The target is an Asp23/Gls24 family envelope stress response protein from Metamycoplasma salivarium.

Target sequence: MEIEKLNEILISTIKTIAGIVEIRTINDEKLIVEYVKNNKSVVNIKLGIVLLTNAYAKTIVEELHQQISYCLAKLNIKIKVLDVYIKGTR

Starting nanobody, numbered sequentially rather than by an antibody scheme: EVQLVESGGGLVQAGGSLRLFCAASGFTLDNQAIAWLRQAPGKRREWVALIANDHLRIYADSVKDRFTISRDNAKNTVSLQMNSLKPEDTAIYFCARYQNFQFDLWGQGTQVTVSS

Here is the predicted structure of the unmutated complex.
């Protein structure tokens, strides 16, 4: 699947997660998705977000991880590593 | 008795690299959420990176693309690779276990000093 289409699917899913205020850009993209070398069924993801509160940051990011994992599983894609950069809170 | 012990701190020139290690004793790090935090002189302690599990890592934006947290379950350690170090990275670095919405176990810290 094209990386641009994966990005669109992931962004729409991330926007549904309570506690995430904003998705911040990384290199002019809202998130970075890369296939693992020689494996079109596994990705690494980098994502910047602004949270409503730091108090629940781990819980919010774990929900984020679960939701995008479910979304990608429908496409037979697994996440090797998700790196989340906390850009701030509101 | 459970412990976390940091090592690998030292003096390095700006632009250089260091690797910190956090060793656990009395418990296994497998499936534990472990974080690195730092405290510069006169500043509040701030979190830097957290490894929630082998597939999920969370970073402060200030260390994006420079620091990498990782876990070695065979050695029962968590490490922090610090590249492109800046004088503002100078601090005492602590590893801590994050459990029940708080940091409930702390190491004693290791000093990192980045000279200009």

All structures here are computer models, and the effects on binding are predicted from them, not measured.

## Trial 1: R57L

Binder R57, in CDR2, makes backbone hydrogen bonds to target strand residues L82 and V84, and a salt bridge to D83 between them. The R57L variant is predicted to bind far less tightly than the parent sequence, for now the starting nanobody. It has no reliable modelled pose. Leucine cannot pair with a carboxylate, so losing the salt bridge is a likely cause.

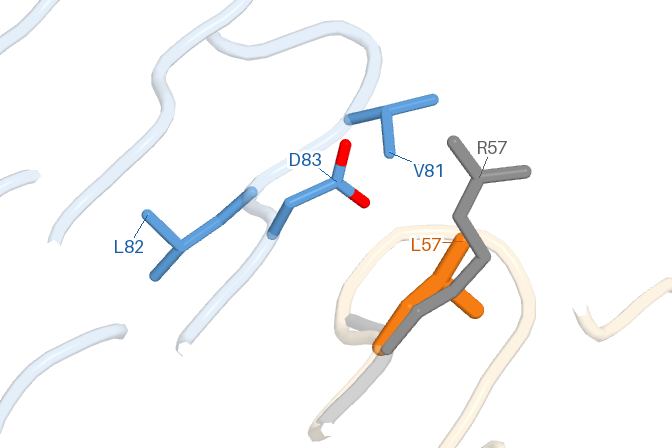
R57L near target V81, L82 and D83, with the old side chain in gray, the new one in orange and target residues in blue. Throughout, dashed lines are the polar contacts of just the one model drawn; only those that persist from model to model count as bonds in the text.

## Trial 2: R57Q

R57Q replaces the same arginine, the partner of target D83, with a neutral amide. In terms of predicted binding, this is a large step backward from the parent sequence. The variant cannot be placed on the target with confidence. Glutamine can donate hydrogen bonds, but polarity alone apparently does not replace arginine's charge and reach.

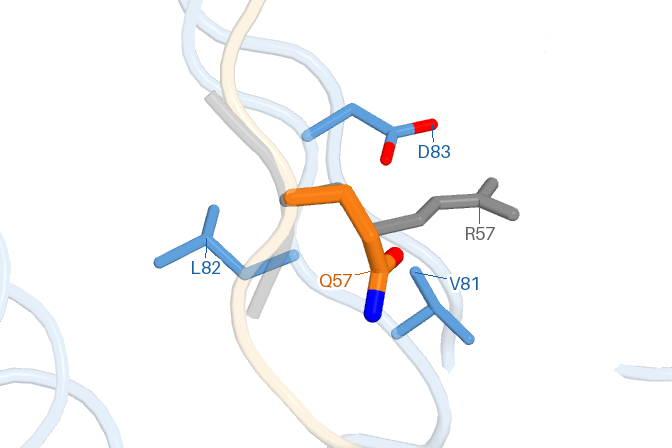
R57Q laid onto the parent's pose, beside target V81, L82 and D83.

## Trial 3: Y98L

Binder Y98, in CDR3, rests against K58 of a target helix. Swapping in Y98L is expected to leave the nanobody about as good a binder as before. Leucine also meets target K58, which suggests that an aliphatic side chain can cover the lysine's hydrocarbon stem as well as a ring does. The parent keeps Y98.

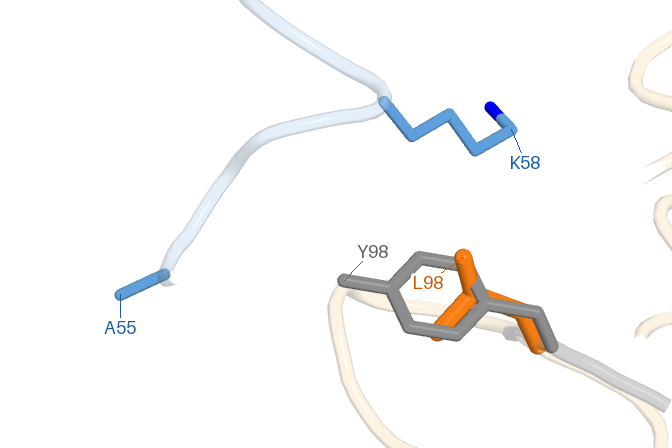
Y98L with target A55 and K58.

## Trial 4: R57T

R57T puts a short, β-branched residue in place of the arginine that bridges to target D83. The variant should, by prediction, bind much more weakly than the parent sequence. No dependable pose emerges. Threonine generally suits strands, but that preference seems not to make up for the missing charge.

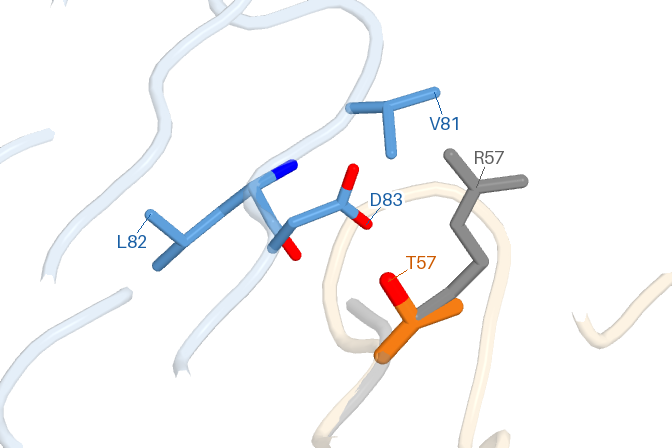
R57T superimposed on the parent's pose, with target V81, L82 and D83.

## Trial 5: Y59F

Binder Y59, in CDR2, lies against target D83 and Y85, while its backbone hydrogen-bonds to V84 and I86. Y59F removes its hydroxyl. For predicted binding, this is neither a gain nor a loss. Phenylalanine preserves all these contacts, so the ring and backbone probably do the work. The parent keeps Y59.

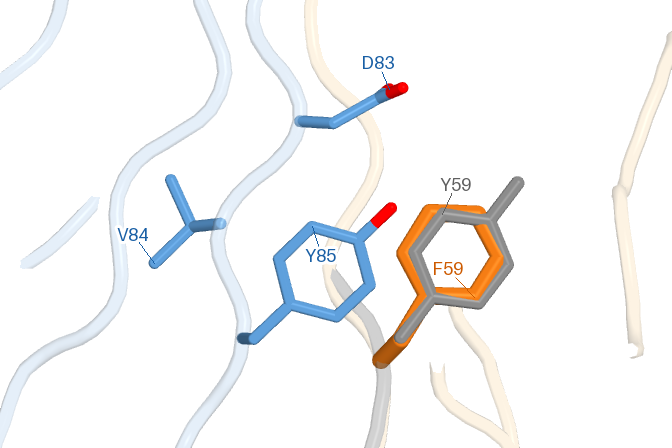
Y59F alongside target D83, V84 and Y85.

## Trial 6: L56N

Binder L56, in CDR2, nestles against V61, E62 and H65 of the target helix and L82 of the strand. Swapping in L56N is predicted to give a weaker binder. Asparagine still touches V61 and H65, and hydrogen-bonds to H65, but loses E62 and L82. Elsewhere, binder A52 now meets target K58, and binder Y98 hydrogen-bonds to the backbone of target A55. These additions apparently cannot repay the loss of leucine's nonpolar fit.

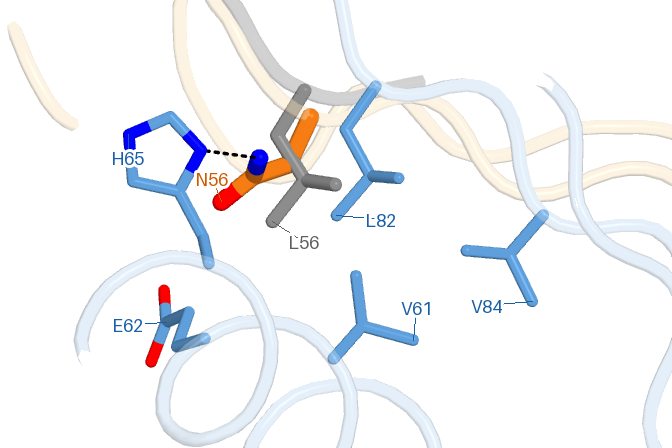
L56N among target V61, E62, H65, L82 and V84.

## Trial 7: Y98W

Y98W enlarges the binder ring that leans on target K58. The variant is expected to bind less tightly than the parent sequence. Tryptophan still contacts K58, so the contacts do not explain the drop. Since leucine is tolerated here, the indole may simply be too bulky.

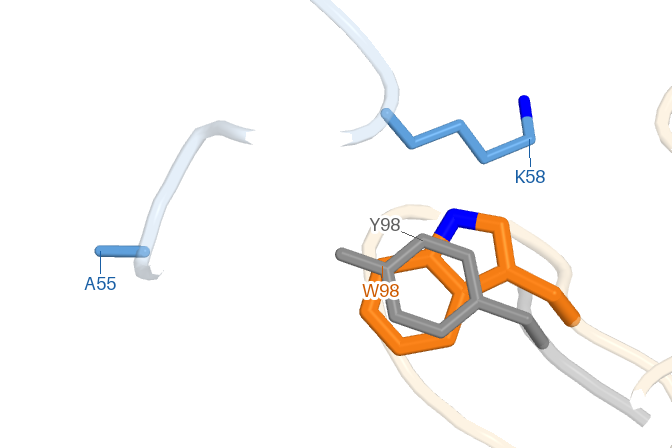
Y98W next to target A55 and K58.

## Trial 8: L56M

L56M offers a flexible, unbranched side chain where leucine touches target V61, E62, H65 and L82. In terms of computed binding, it is a step backward. Methionine holds the helix contacts but loses L82 on the strand. Hydrophobicity alone seems insufficient, and leucine's branched shape may fill the space better.

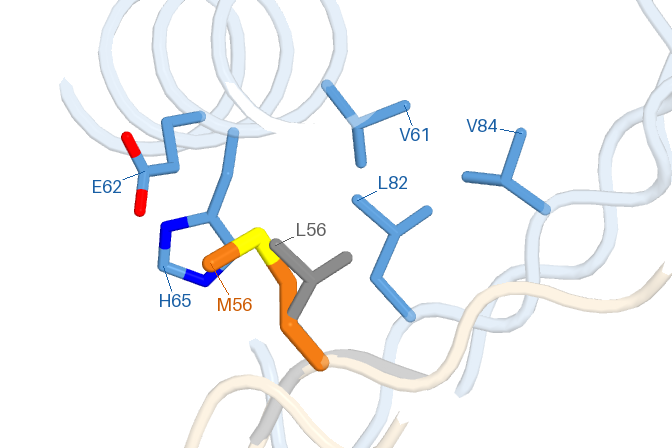
L56M with target V61, E62, H65, L82 and V84.

## Trial 9: R57G

R57G removes the binder side chain that pairs with target D83, at a position whose backbone bonds to L82 and V84. Swapping it in is predicted to leave a far weaker binder. The model finds no convincing pose. Glycine could in principle make the backbone bonds, but it forfeits the salt bridge and probably loosens the strand too.

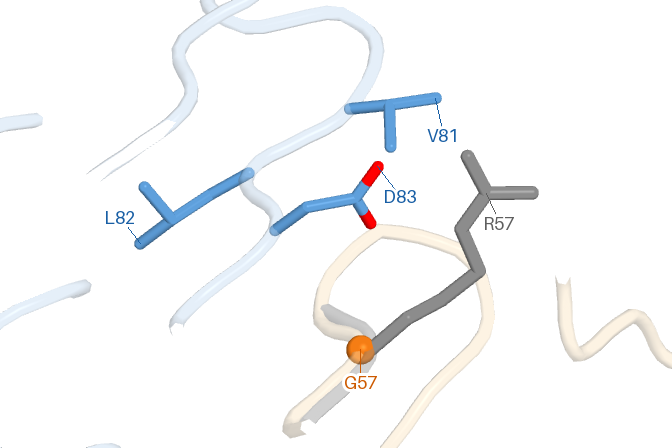
R57G opposite target V81, L82 and D83.

## Trial 10: L56Y

L56Y places an aromatic ring where leucine sits against target V61, E62, H65 and L82. The variant should bind less tightly than the parent sequence, according to the model. Tyrosine touches the same residues, and binder Y98 gains a hydrogen bond to the backbone of target A55, so the contacts alone do not account for the result. A large, flat ring may fit this space less comfortably.

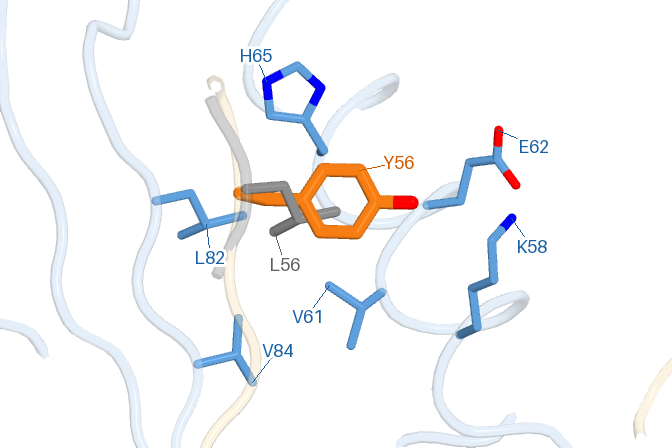
L56Y amid target K58, V61, E62, H65, L82 and V84.

## Trial 11: R57W

R57W exchanges the arginine facing target D83 for another large side chain with an NH donor. For predicted binding, it is a major step backward. Any pose for this variant is uncertain. Size and a neutral donor appear to be poor substitutes for a positive charge.

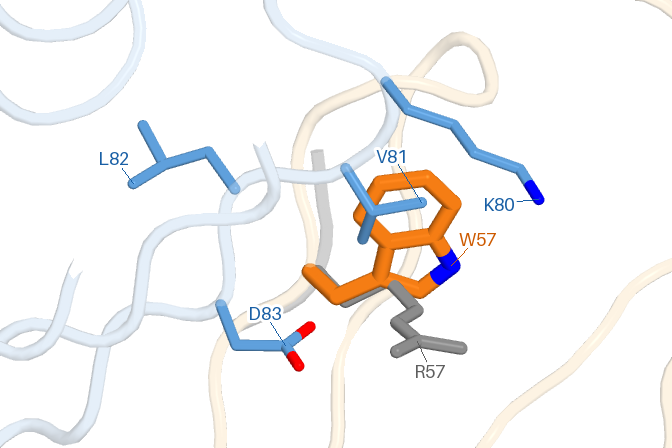
R57W overlaid on the parent's pose, near target K80, V81, L82 and D83.

## Trial 12: H55Y

Binder H55, in CDR2, hydrogen-bonds through its side chain to the backbone of target K80, and through its own backbone to L82. Swapping in H55Y is expected to weaken binding. The bond to L82 survives, but the one to K80 disappears. Tyrosine's hydroxyl probably sits too far out to engage this target loop.

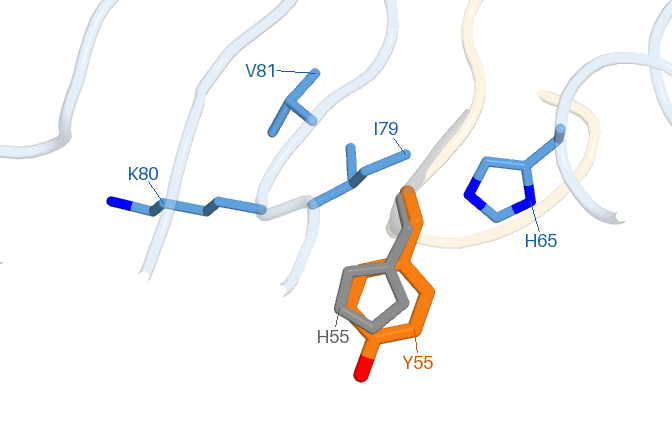
H55Y with target H65, I79, K80 and V81.

## Trial 13: A52H

Binder A52, in CDR2, only grazes K58 and E62 of the target helix. The A52H variant is predicted to bind far less tightly than the parent sequence. With no trustworthy pose, there are no contacts to explain why. One possibility is that a rigid, polar ring fits badly in the gap beside the helix.

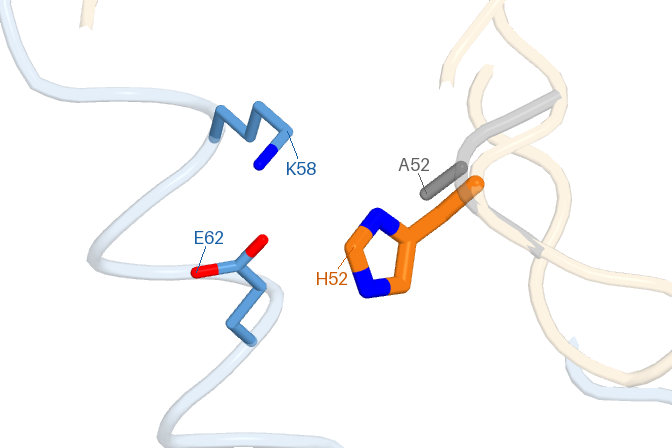
A52H facing target K58 and E62.

## Trial 14: H55Q

H55Q substitutes an amide for the histidine that bonds to the backbone of target K80 and L82. In terms of predicted binding, it is about level with the parent sequence. Glutamine keeps the L82 bond and hydrogen-bonds to the backbone of target I79 instead of K80, while binder A33 loses contact with target K58. A polar group of similar reach apparently serves equally well. The parent keeps H55.

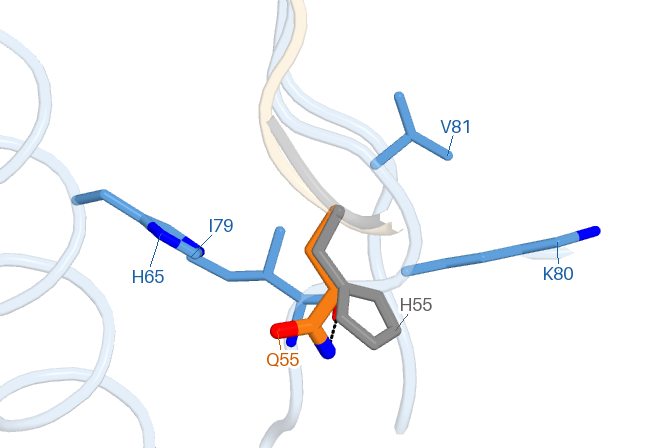
H55Q beside target H65, I79, K80 and V81.

## Trial 15: L56Q

L56Q brings a polar side chain to the leucine's place against target V61, E62, H65 and L82. Swapping it in is computed to make a much weaker binder. No pose can be assigned reliably. Burying an amide against valine and leucine is probably costly, although that does not explain why glutamine fares worse than asparagine.

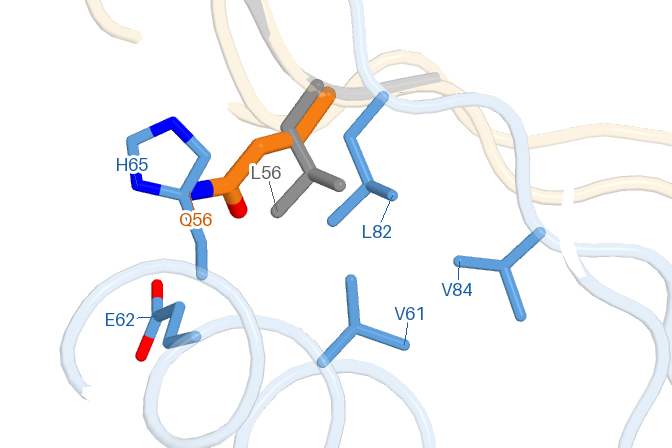
L56Q surrounded by target V61, E62, H65, L82 and V84.

## Trial 16: A52I

A52I puts a branched hydrocarbon where alanine just brushes target K58 and E62. The variant is predicted to bind far more tightly than the parent sequence. Isoleucine packs against both residues, probably filling a gap along their nonpolar stems. Charged residues can offer hydrophobic surface, and the contrast with histidine suggests that shape and chemistry matter as well as added volume. A52I joins the parent sequence.

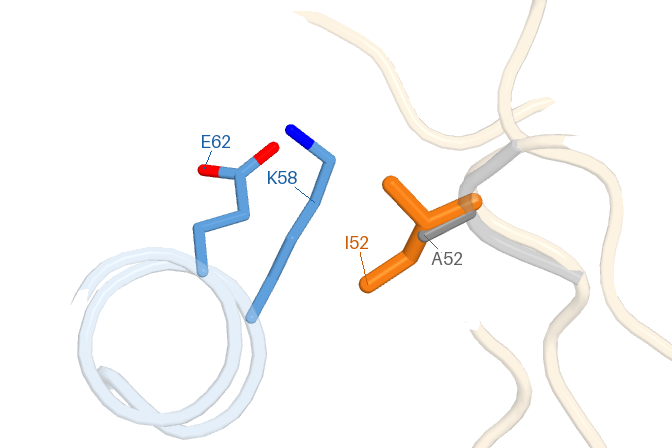
A52I with target K58 and E62.

## Trial 17: F101Y

Binder F101, in CDR3, makes only glancing contact with target T59. For predicted binding, F101Y is neither a gain nor a loss relative to the new parent sequence. The tyrosine settles against Y56 in a target loop, but the added hydroxyl seems to contribute little. The parent keeps F101.

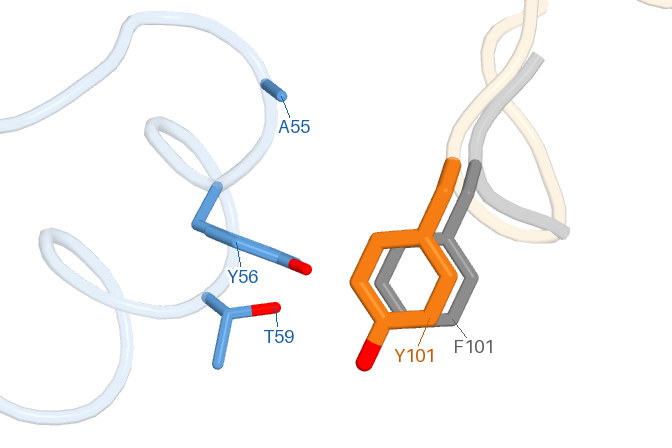
F101Y near target A55, Y56 and T59.

## Trial 18: R57K

R57K retains the positive charge at the binder position that bonds to target L82 and V84 and bridges to D83. Swapping it in is expected to give a weaker binder than the parent sequence. Lysine preserves the backbone bonds but not the salt bridge, suggesting that arginine's length and broad guanidinium group matter along with charge. The drop is milder than with the neutral replacements, though those lacked A52I.

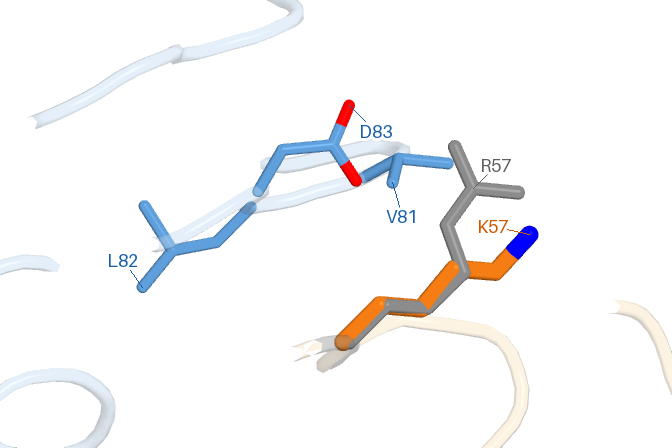
R57K across from target V81, L82 and D83.

## Trial 19: I58L

Binder I58, in CDR2, touches target V61 on the helix and I86 on the strand. The I58L variant is predicted to bind more tightly than the parent sequence. Leucine keeps V61 and gives up I86, so the contacts do not explain the gain. Moving the branch point outward may allow a more relaxed fit. I58L is carried forward.

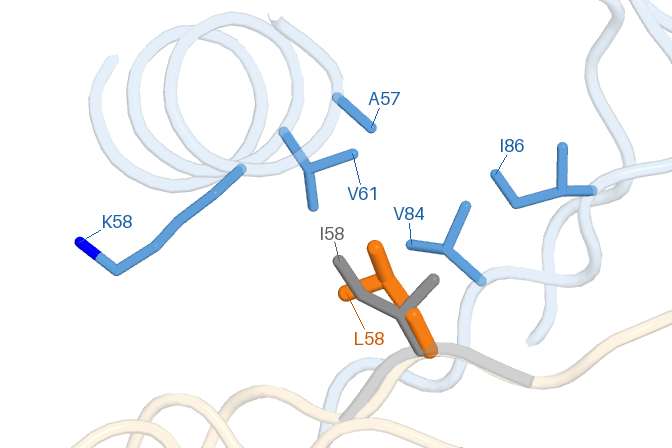
I58L with target A57, K58, V61, V84 and I86.

## The final design and its interface

The best design carries A52I and I58L, has a confidently modelled interface, and is predicted to bind far better than the starting nanobody.

Final sequence: EVQLVESGGGLVQAGGSLRLFCAASGFTLDNQAIAWLRQAPGKRREWVALIINDHLRLYADSVKDRFTISRDNAKNTVSLQMNSLKPEDTAIYFCARYQNFQFDLWGQGTQVTVSS

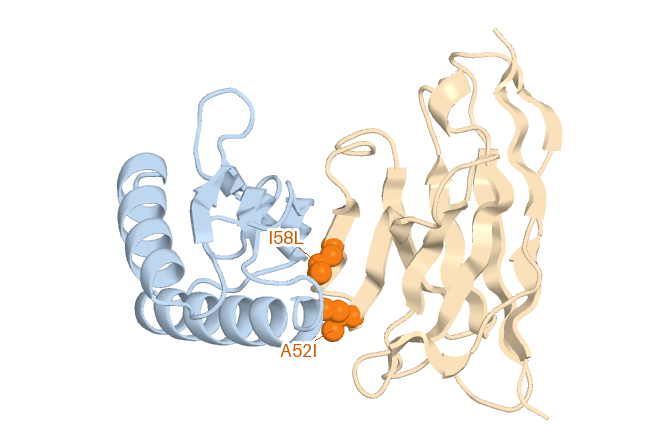
The whole final complex, with the target in pale blue, the binder in pale orange and the side chains that differ from the start as orange spheres.

The predictions favor a binder that pairs with the target's strand while covering the neighboring helix. Binder H55, R57, Y59 and D61 supply backbone bonds along target L82, V84 and I86. Position 57 needs arginine to engage target D83, and every replacement tried weakens predicted binding. Position 55 accepts histidine or glutamine, which reach the backbone of the target loop, and position 59 accepts tyrosine or phenylalanine. Binder framework residues D61 and D65 form salt bridges to target K87 and K46, respectively, though their importance is untested.

Against the helix, the predictions favor branched aliphatic side chains: isoleucine at binder position 52 for target K58 and E62, and leucine at binder positions 56 and 58 around target V61. CDR3 is more permissive, taking tyrosine or leucine at 98 and phenylalanine or tyrosine at 101. The binder substitutions to avoid, by these predictions, are histidine at 52, tyrosine at 55, tryptophan at 98, and amides, methionine or tyrosine at 56.